# Mutating a nanobody against a CdiI immunity protein domain

A tryptophan sits on a helical face of the target, among aliphatic side chains and a few aspartates. The target is a CdiI immunity protein domain-containing protein from Gammaproteobacteria, and the binder is a 125-residue nanobody. All structures here are modeled, so every effect on binding is a prediction rather than a measurement.

Target sequence: MATFAFCDFDEALDVLRSAITEASITTLIDQIDQQFNAGYLDVSPAQWGHLASEVMVRLDHVRQSAPSV

Starting nanobody: EVQLVESGGGLVQPGGSLTLSCAASGFTSSYALTAWYRQAPGKKRELVAGIYSDGVTFYMDSVKGRFTISRDNAKNSVYLQMNSLRAEDTAVYYCATLRSRGLIYIVREELYDLWGQGTLVTVSS

In silico complex, binder last:
Amino acid sequence: MATFAFCDFDEALDVLRSAITEASITTLIDQIDQQFNAGYLDVSPAQWGHLASEVMVRLDHVRQSAPSV
Amino acid sequence: EVQLVESGGGLVQPGGSLTLSCAASGFTSSYALTAWYRQAPGKKRELVAGIYSDGVTFYMDSVKGRFTISRDNAKNSVYLQMNSLRAEDTAVYYCATLRSRGLIYIVREELYDLWGQGTLVTVSS
């Protein structure tokens, strides 16, 4: 699994929306948190809230659609 | 020592409204996130909404437009305004707090520092 380099909100949002498993969502969250804490991710407070909302939506969707494997 | 006390739960008719409160006693200056969870009988606990210390909010999809989370820093309290209530909103509602801002805490509820005792909301005709 490739490590993503996130520069801004749009990139982070796009990769979250592409995730189709809970494991990949969790991995992306960890990478986003790391980039944010390191100061490499340029997001506003409102954009952070949008990312948080997207995480909730994506998790709910994948958990309801639990894959066979 | 910080304690969280929920209040405002009760019985309400479908379409009705309730306001839940999560009051923090003691010292709270280090909190980065306060969230509301709920657990319906026979179901897993689910994150409903959260508010960061800077006022930024997020919501689960099914409550957007109906629930509003807000904060009053002077009272060390977080509120959940619940409107247009439905039978499926029936649950015990818990507030929880974190000292960290990370998105990982949306996934991992076991990492929250403090939880309240819960307040029951029943939506019934």

Numbering runs sequentially along each chain, without an antibody scheme, and residues belong to the binder unless marked as the target's. Initially, CDR2 lies along target P45, W48, A52, S53 and M56, while CDR3 also reaches target I29, I32, D33 and F36. Each variant is built on the parent, the best design so far.

## G102->V + L103->I

The predicted affinity conferred by G102->V + L103->I trails that of the parent. In the parent's CDR3, G102 grazes target D33 and W48. L103 nestles against target I32, W48, L51 and A52, and its backbone hydrogen-bonds to target D33. The variant has no reliable pose. Adjacent β-branched residues may distort the loop, but their effects cannot be separated.

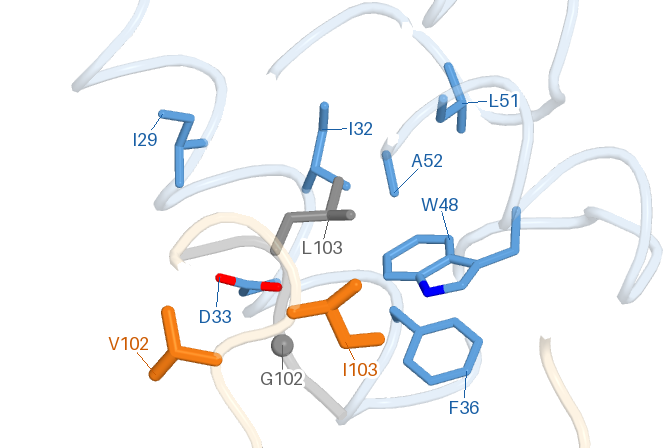
G102->V + L103->I near target I32, D33 and W48, with old side chains gray, new ones orange and target residues blue. Throughout, dashed lines are the polar contacts of just the one model drawn; some don't hold up in repeat predictions, and the text doesn't count them.

## F58->Y + I104->R + V107->L

The binder with F58->Y + I104->R + V107->L is a weaker predicted hit than the parent. F58 in CDR2 normally covers target A52, S53 and M56. In CDR3, I104 and V107 share target I29, and V107 also meets target L59. Three nonpolar contacts change together, and without a dependable pose none can be singled out.

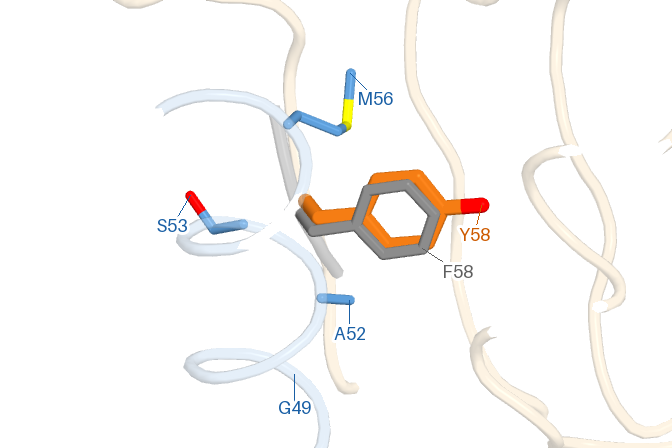
F58->Y beside target A52, S53 and M56.

## D54->M + V56->T + F58->D

Should D54->M + V56->T + F58->D be adopted, the target is expected to be held more weakly. In the parent's CDR2, V56 rests on target P45 and D54 skims it. The variant's placement is uncertain. Trading the ring of F58 for a small charged group plausibly costs packing, though the other mutations may contribute.

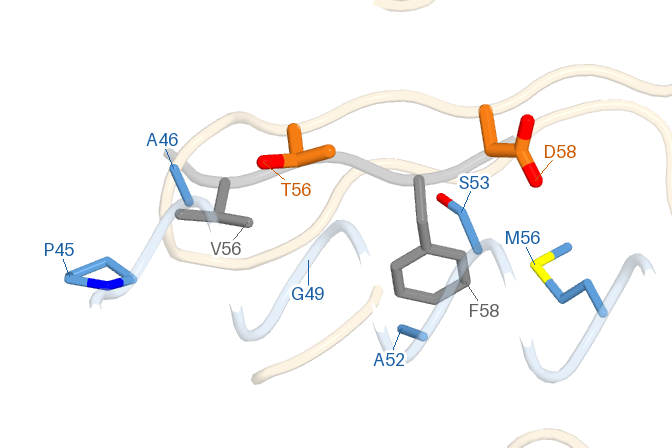
V56->T + F58->D near target P45, A52 and M56.

## F58->M + I106->T

The computed affinity with F58->M + I106->T falls below the parent's. Both original residues touch target A52, and I106 in CDR3 also meets target V55. No trustworthy pose emerges. A flexible methionine and a smaller, polar threonine may cover this largely nonpolar patch less well.

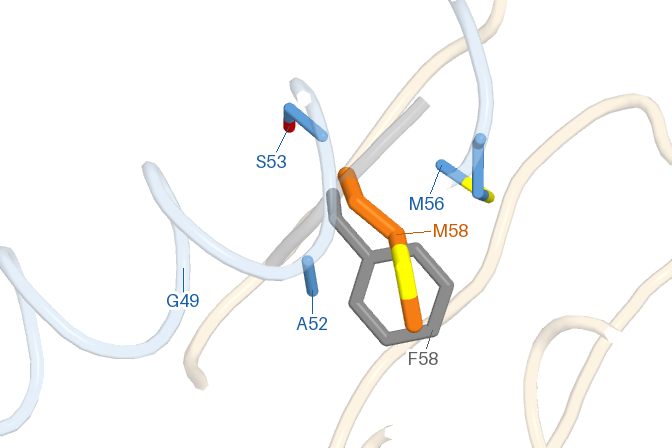
F58->M beside target A52, S53 and M56.

## Y52->L + G102->K

The binder with Y52->L + G102->K is predicted to be a hit comparable to the parent, which is kept. Y52 in CDR2 packs against and hydrogen-bonds to target W48, whereas leucine finds no lasting contact. K102 now leans on target D33. The loss and gain may offset each other, or both may be minor.

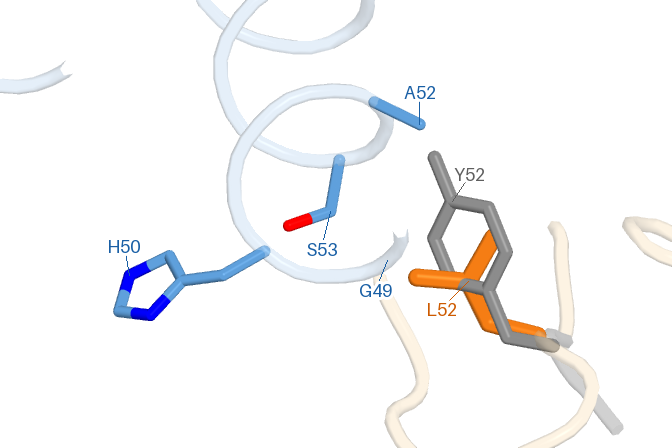
Y52->L near target G49, A52 and S53, with the old binder overlaid on the new pose.

## V56->G + I104->R

Should V56->G + I104->R be adopted, the target is predicted to be held more tightly. R104 exchanges isoleucine's contact with target I29 for a salt bridge to target D30, keeping the backbone bond to target D33. A positive charge plausibly suits this acidic edge, although the pair shares the credit.

G56 only brushes target P45, which D54 now contacts. Y59 gains a backbone hydrogen bond to target S53, and M60 meets target M56. Meanwhile Y52 loses its bond to target W48, and I106 leaves target V55. This variant becomes the parent.

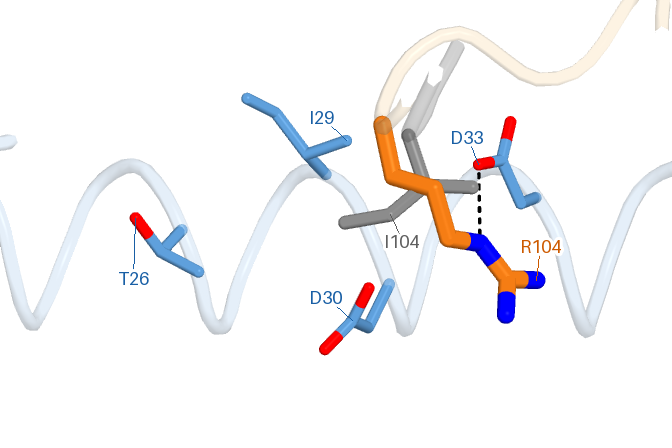
I104->R near target I29, D30 and D33.

## R101->P + V107->L + E110->D

The predicted affinity conferred by R101->P + V107->L + E110->D, all in CDR3, far exceeds the parent's. R101 offers a backbone hydrogen bond to target W48, whereas proline sets its ring against target F36 and W48 and may stiffen the loop. Position 107 moves from target M56 and L59 to target T26 and I29. Position 110 stays out of steady contact.

Y52 gains packing against target P45, G49 and A52, while Y59, M60 and D61 lose contacts. A better nonpolar fit is a reasonable inference, and all three mutations carry forward.

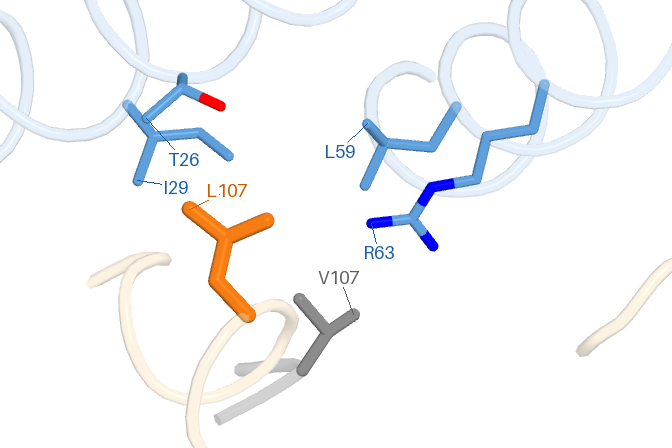
V107->L near target T26, I29 and L59, with the old binder overlaid on the new pose.

## S53->D + E109->D

The binder with S53->D + E109->D is a comparable predicted hit, and the parent stays. Position 53 in CDR2 only grazes target P45 in either form, and position 109 in CDR3 has no stable partner. Such peripheral sites probably have little influence.

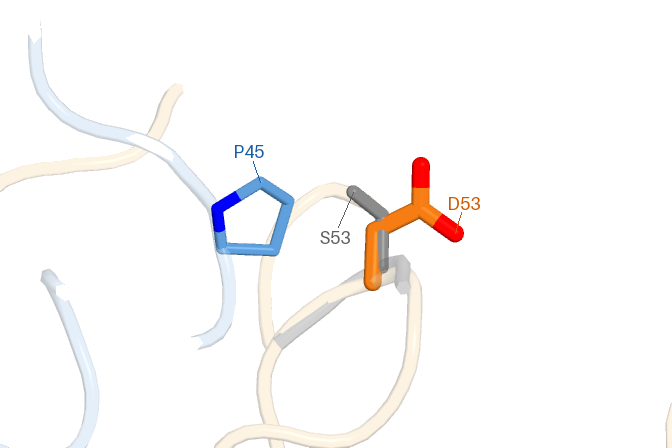
Binder S53->D beside target P45.

## S29->F + S53->D + F58->Y

Should S29->F + S53->D + F58->Y be adopted, the modeled hold on the target is far weaker. S29 in CDR1 has no steady contact to lose, and the variant cannot be placed reliably, so contacts do not explain the drop. S53->D is tolerated in the previous variant, which casts suspicion on the other mutations or the combination.

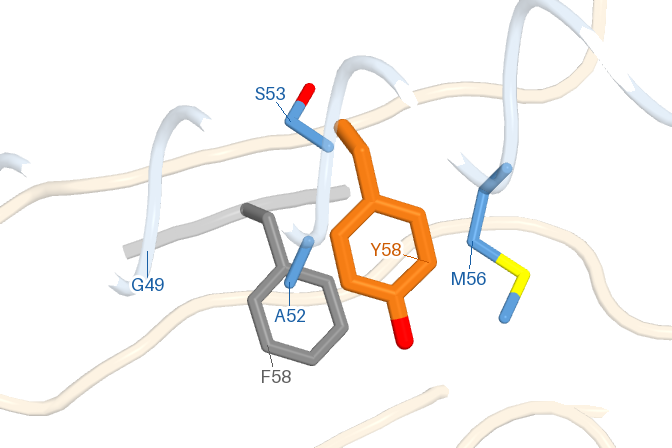
F58->Y near target G49, A52, S53 and M56.

## P101->K + L107->I

The predicted affinity with P101->K + L107->I trails the parent's by a wide margin. Yet K101 still touches target F36 and W48, and I107 still touches target T26 and I29. Elsewhere, R104 adds packing against target D30, but Y52 loses target P45, G49 and A52. Side-chain shape in CDR3 may therefore influence how CDR2 sits.

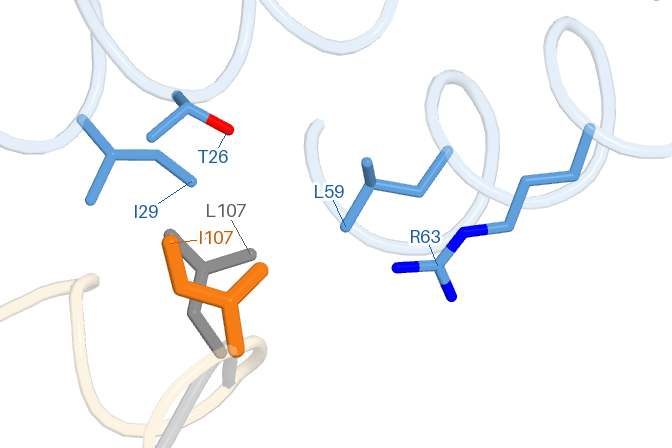
L107->I near target T26, I29 and L59.

## G102->K + L103->K + R104->K

The binder with G102->K + L103->K + R104->K is a far weaker predicted hit. It has no credible pose. In the parent, L103 occupies a hydrophobic pocket that now includes target I29, and R104 pairs with target D30. Since K102 is tolerated earlier and K104 remains positive, burying a charge at 103 is the likeliest cost.

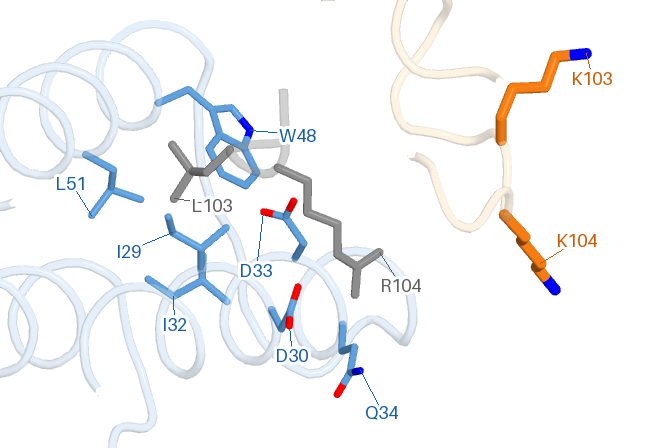
L103->K + R104->K overlaid on the parent's pose, near target D30, D33 and W48.

## F58->E + P101->V + G102->Y

Should F58->E + P101->V + G102->Y be adopted, the target is expected to be held far more weakly. A charge replaces the ring over target A52 and M56, the proline against target F36 and W48 disappears, and a bulky residue replaces glycine. Any of these could hurt, and the new contacts remain unresolved.

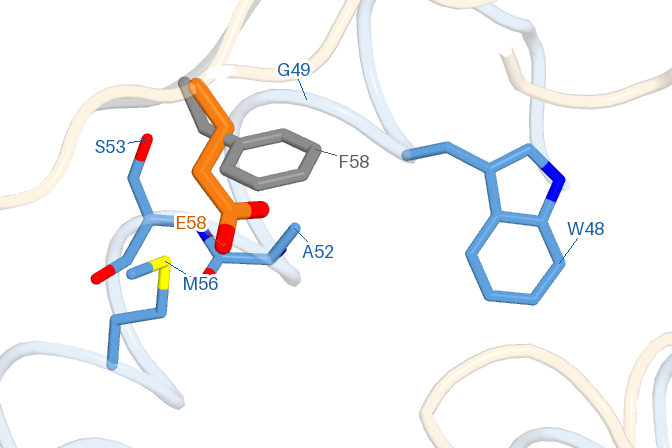
F58->E overlaid on the parent's pose, near target A52, S53 and M56.

## L103->I + L107->F

The computed affinity with L103->I + L107->F falls far short of the parent's. Both positions stay hydrophobic, yet no convincing pose forms. Isoleucine branches closer to the backbone and may misfit the pocket beside target W48, while phenylalanine may crowd target T26 and I29.

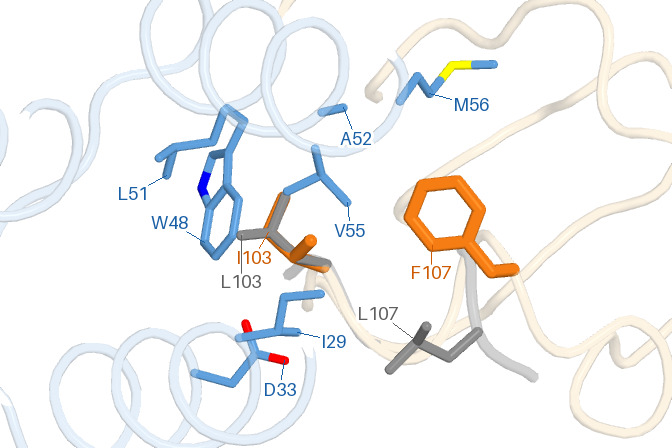
L103->I + L107->F near target I29, W48 and V55.

## F58->H + L103->H

The binder with F58->H + L103->H is a much weaker predicted hit. Both original side chains make nonpolar contacts around target A52. The variant's pose is uncertain, but polar imidazole rings may lack the hydrogen-bond partners needed to repay their burial.

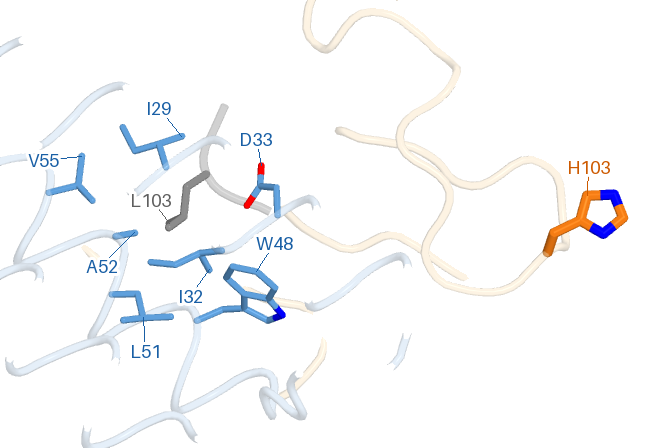
L103->H overlaid on the parent's pose, near target I32, W48 and L51.

## F58->Y + L98->A

Should F58->Y + L98->A be adopted, the target is predicted to be held more tightly. Y58 keeps target A52 and S53 but releases target M56. Position 98 in CDR3 makes no steady contact either way, so any effect is probably indirect.

T57 gains a backbone hydrogen bond to target S53, and L103 reaches target V55. R104 leaves target I29 and switches its salt bridge from target D30 to D33. Both mutations carry forward. F58->Y also appears in two poorer variants, so the accompanying mutations seem to matter.

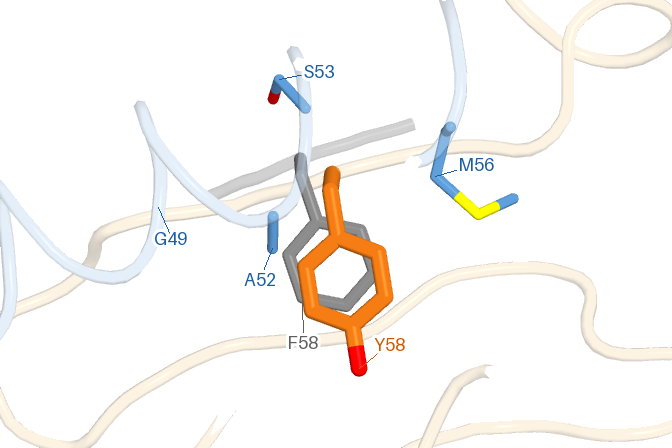
F58->Y alongside target A52, S53 and M56.

## L103->N + R104->N + L107->F

The predicted affinity conferred by L103->N + R104->N + L107->F lies far below the parent's. Asparagine puts a polar amide at the pocket position and removes the charge that pairs with target D33. Phenylalanine enlarges the residue facing target T26, I29 and L59. With no reliable pose, each remains a possible cause.

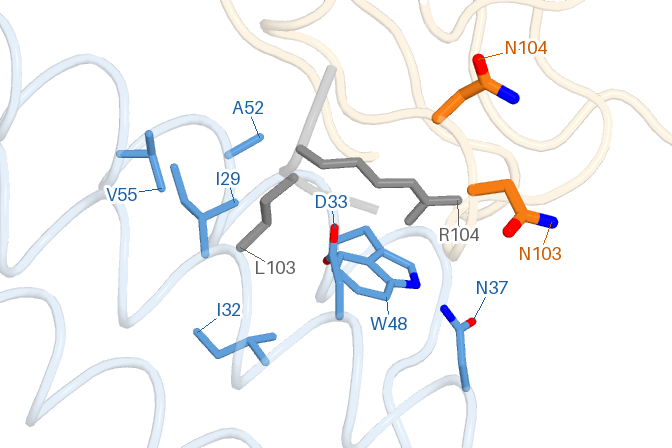
L103->N + R104->N overlaid on the parent's pose, near target I32, D33 and W48.

## Y52->E + I106->V

The binder with Y52->E + I106->V is a far weaker predicted hit. E52 touches and hydrogen-bonds to target W48 but lacks tyrosine's reach to target P45, G49 and A52. V106 keeps target V55 and M56 while losing target A52. T57 loses its backbone bond, and P101 leaves target W48. These losses apparently outweigh both the new bond and the separation of framework D61 from the like-charged target D60.

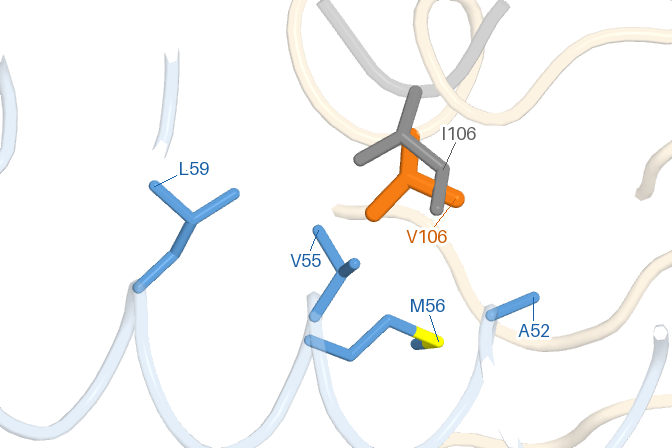
I106->V near target A52, V55 and M56.

## The resulting design

The best design carries V56->G + F58->Y + L98->A + R101->P + I104->R + V107->L + E110->D. Its predicted binding is far better than that of the start, and its interface is modeled with confidence.

Final nanobody: EVQLVESGGGLVQPGGSLTLSCAASGFTSSYALTAWYRQAPGKKRELVAGIYSDGGTYYMDSVKGRFTISRDNAKNSVYLQMNSLRAEDTAVYYCATARSPGLRYILREDLYDLWGQGTLVTVSS

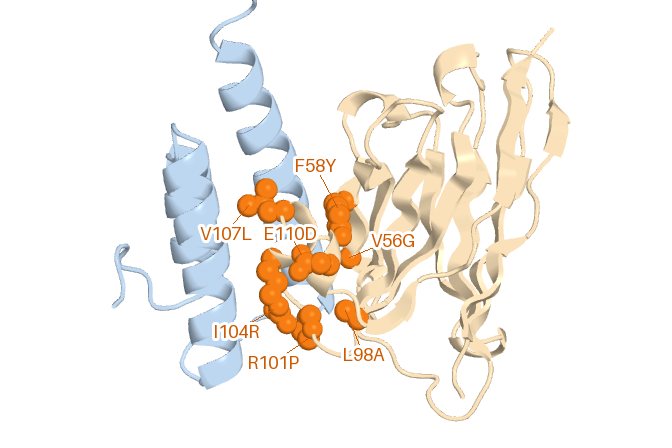
The final complex, with the target pale blue, the binder pale orange and mutated side chains as orange spheres.

## What this target wants

The predictions favor leucine at binder position 103, seated among target I29, I32, W48, L51, A52 and V55. Every variant replacing it fares worse, though none changes it alone. Around it they favor proline at 101 against target F36 and W48, arginine at 104 by the target's aspartates, isoleucine at 106 and leucine at 107. In CDR2, they favor tyrosine at 52 and phenylalanine or tyrosine at 58, spread along the target helix.

They disfavor combinations that put polar residues at 103, acids at 52 or 58, or phenylalanine at 107. Even swaps between leucine and isoleucine deserve caution, because shape appears to matter here alongside hydrophobicity.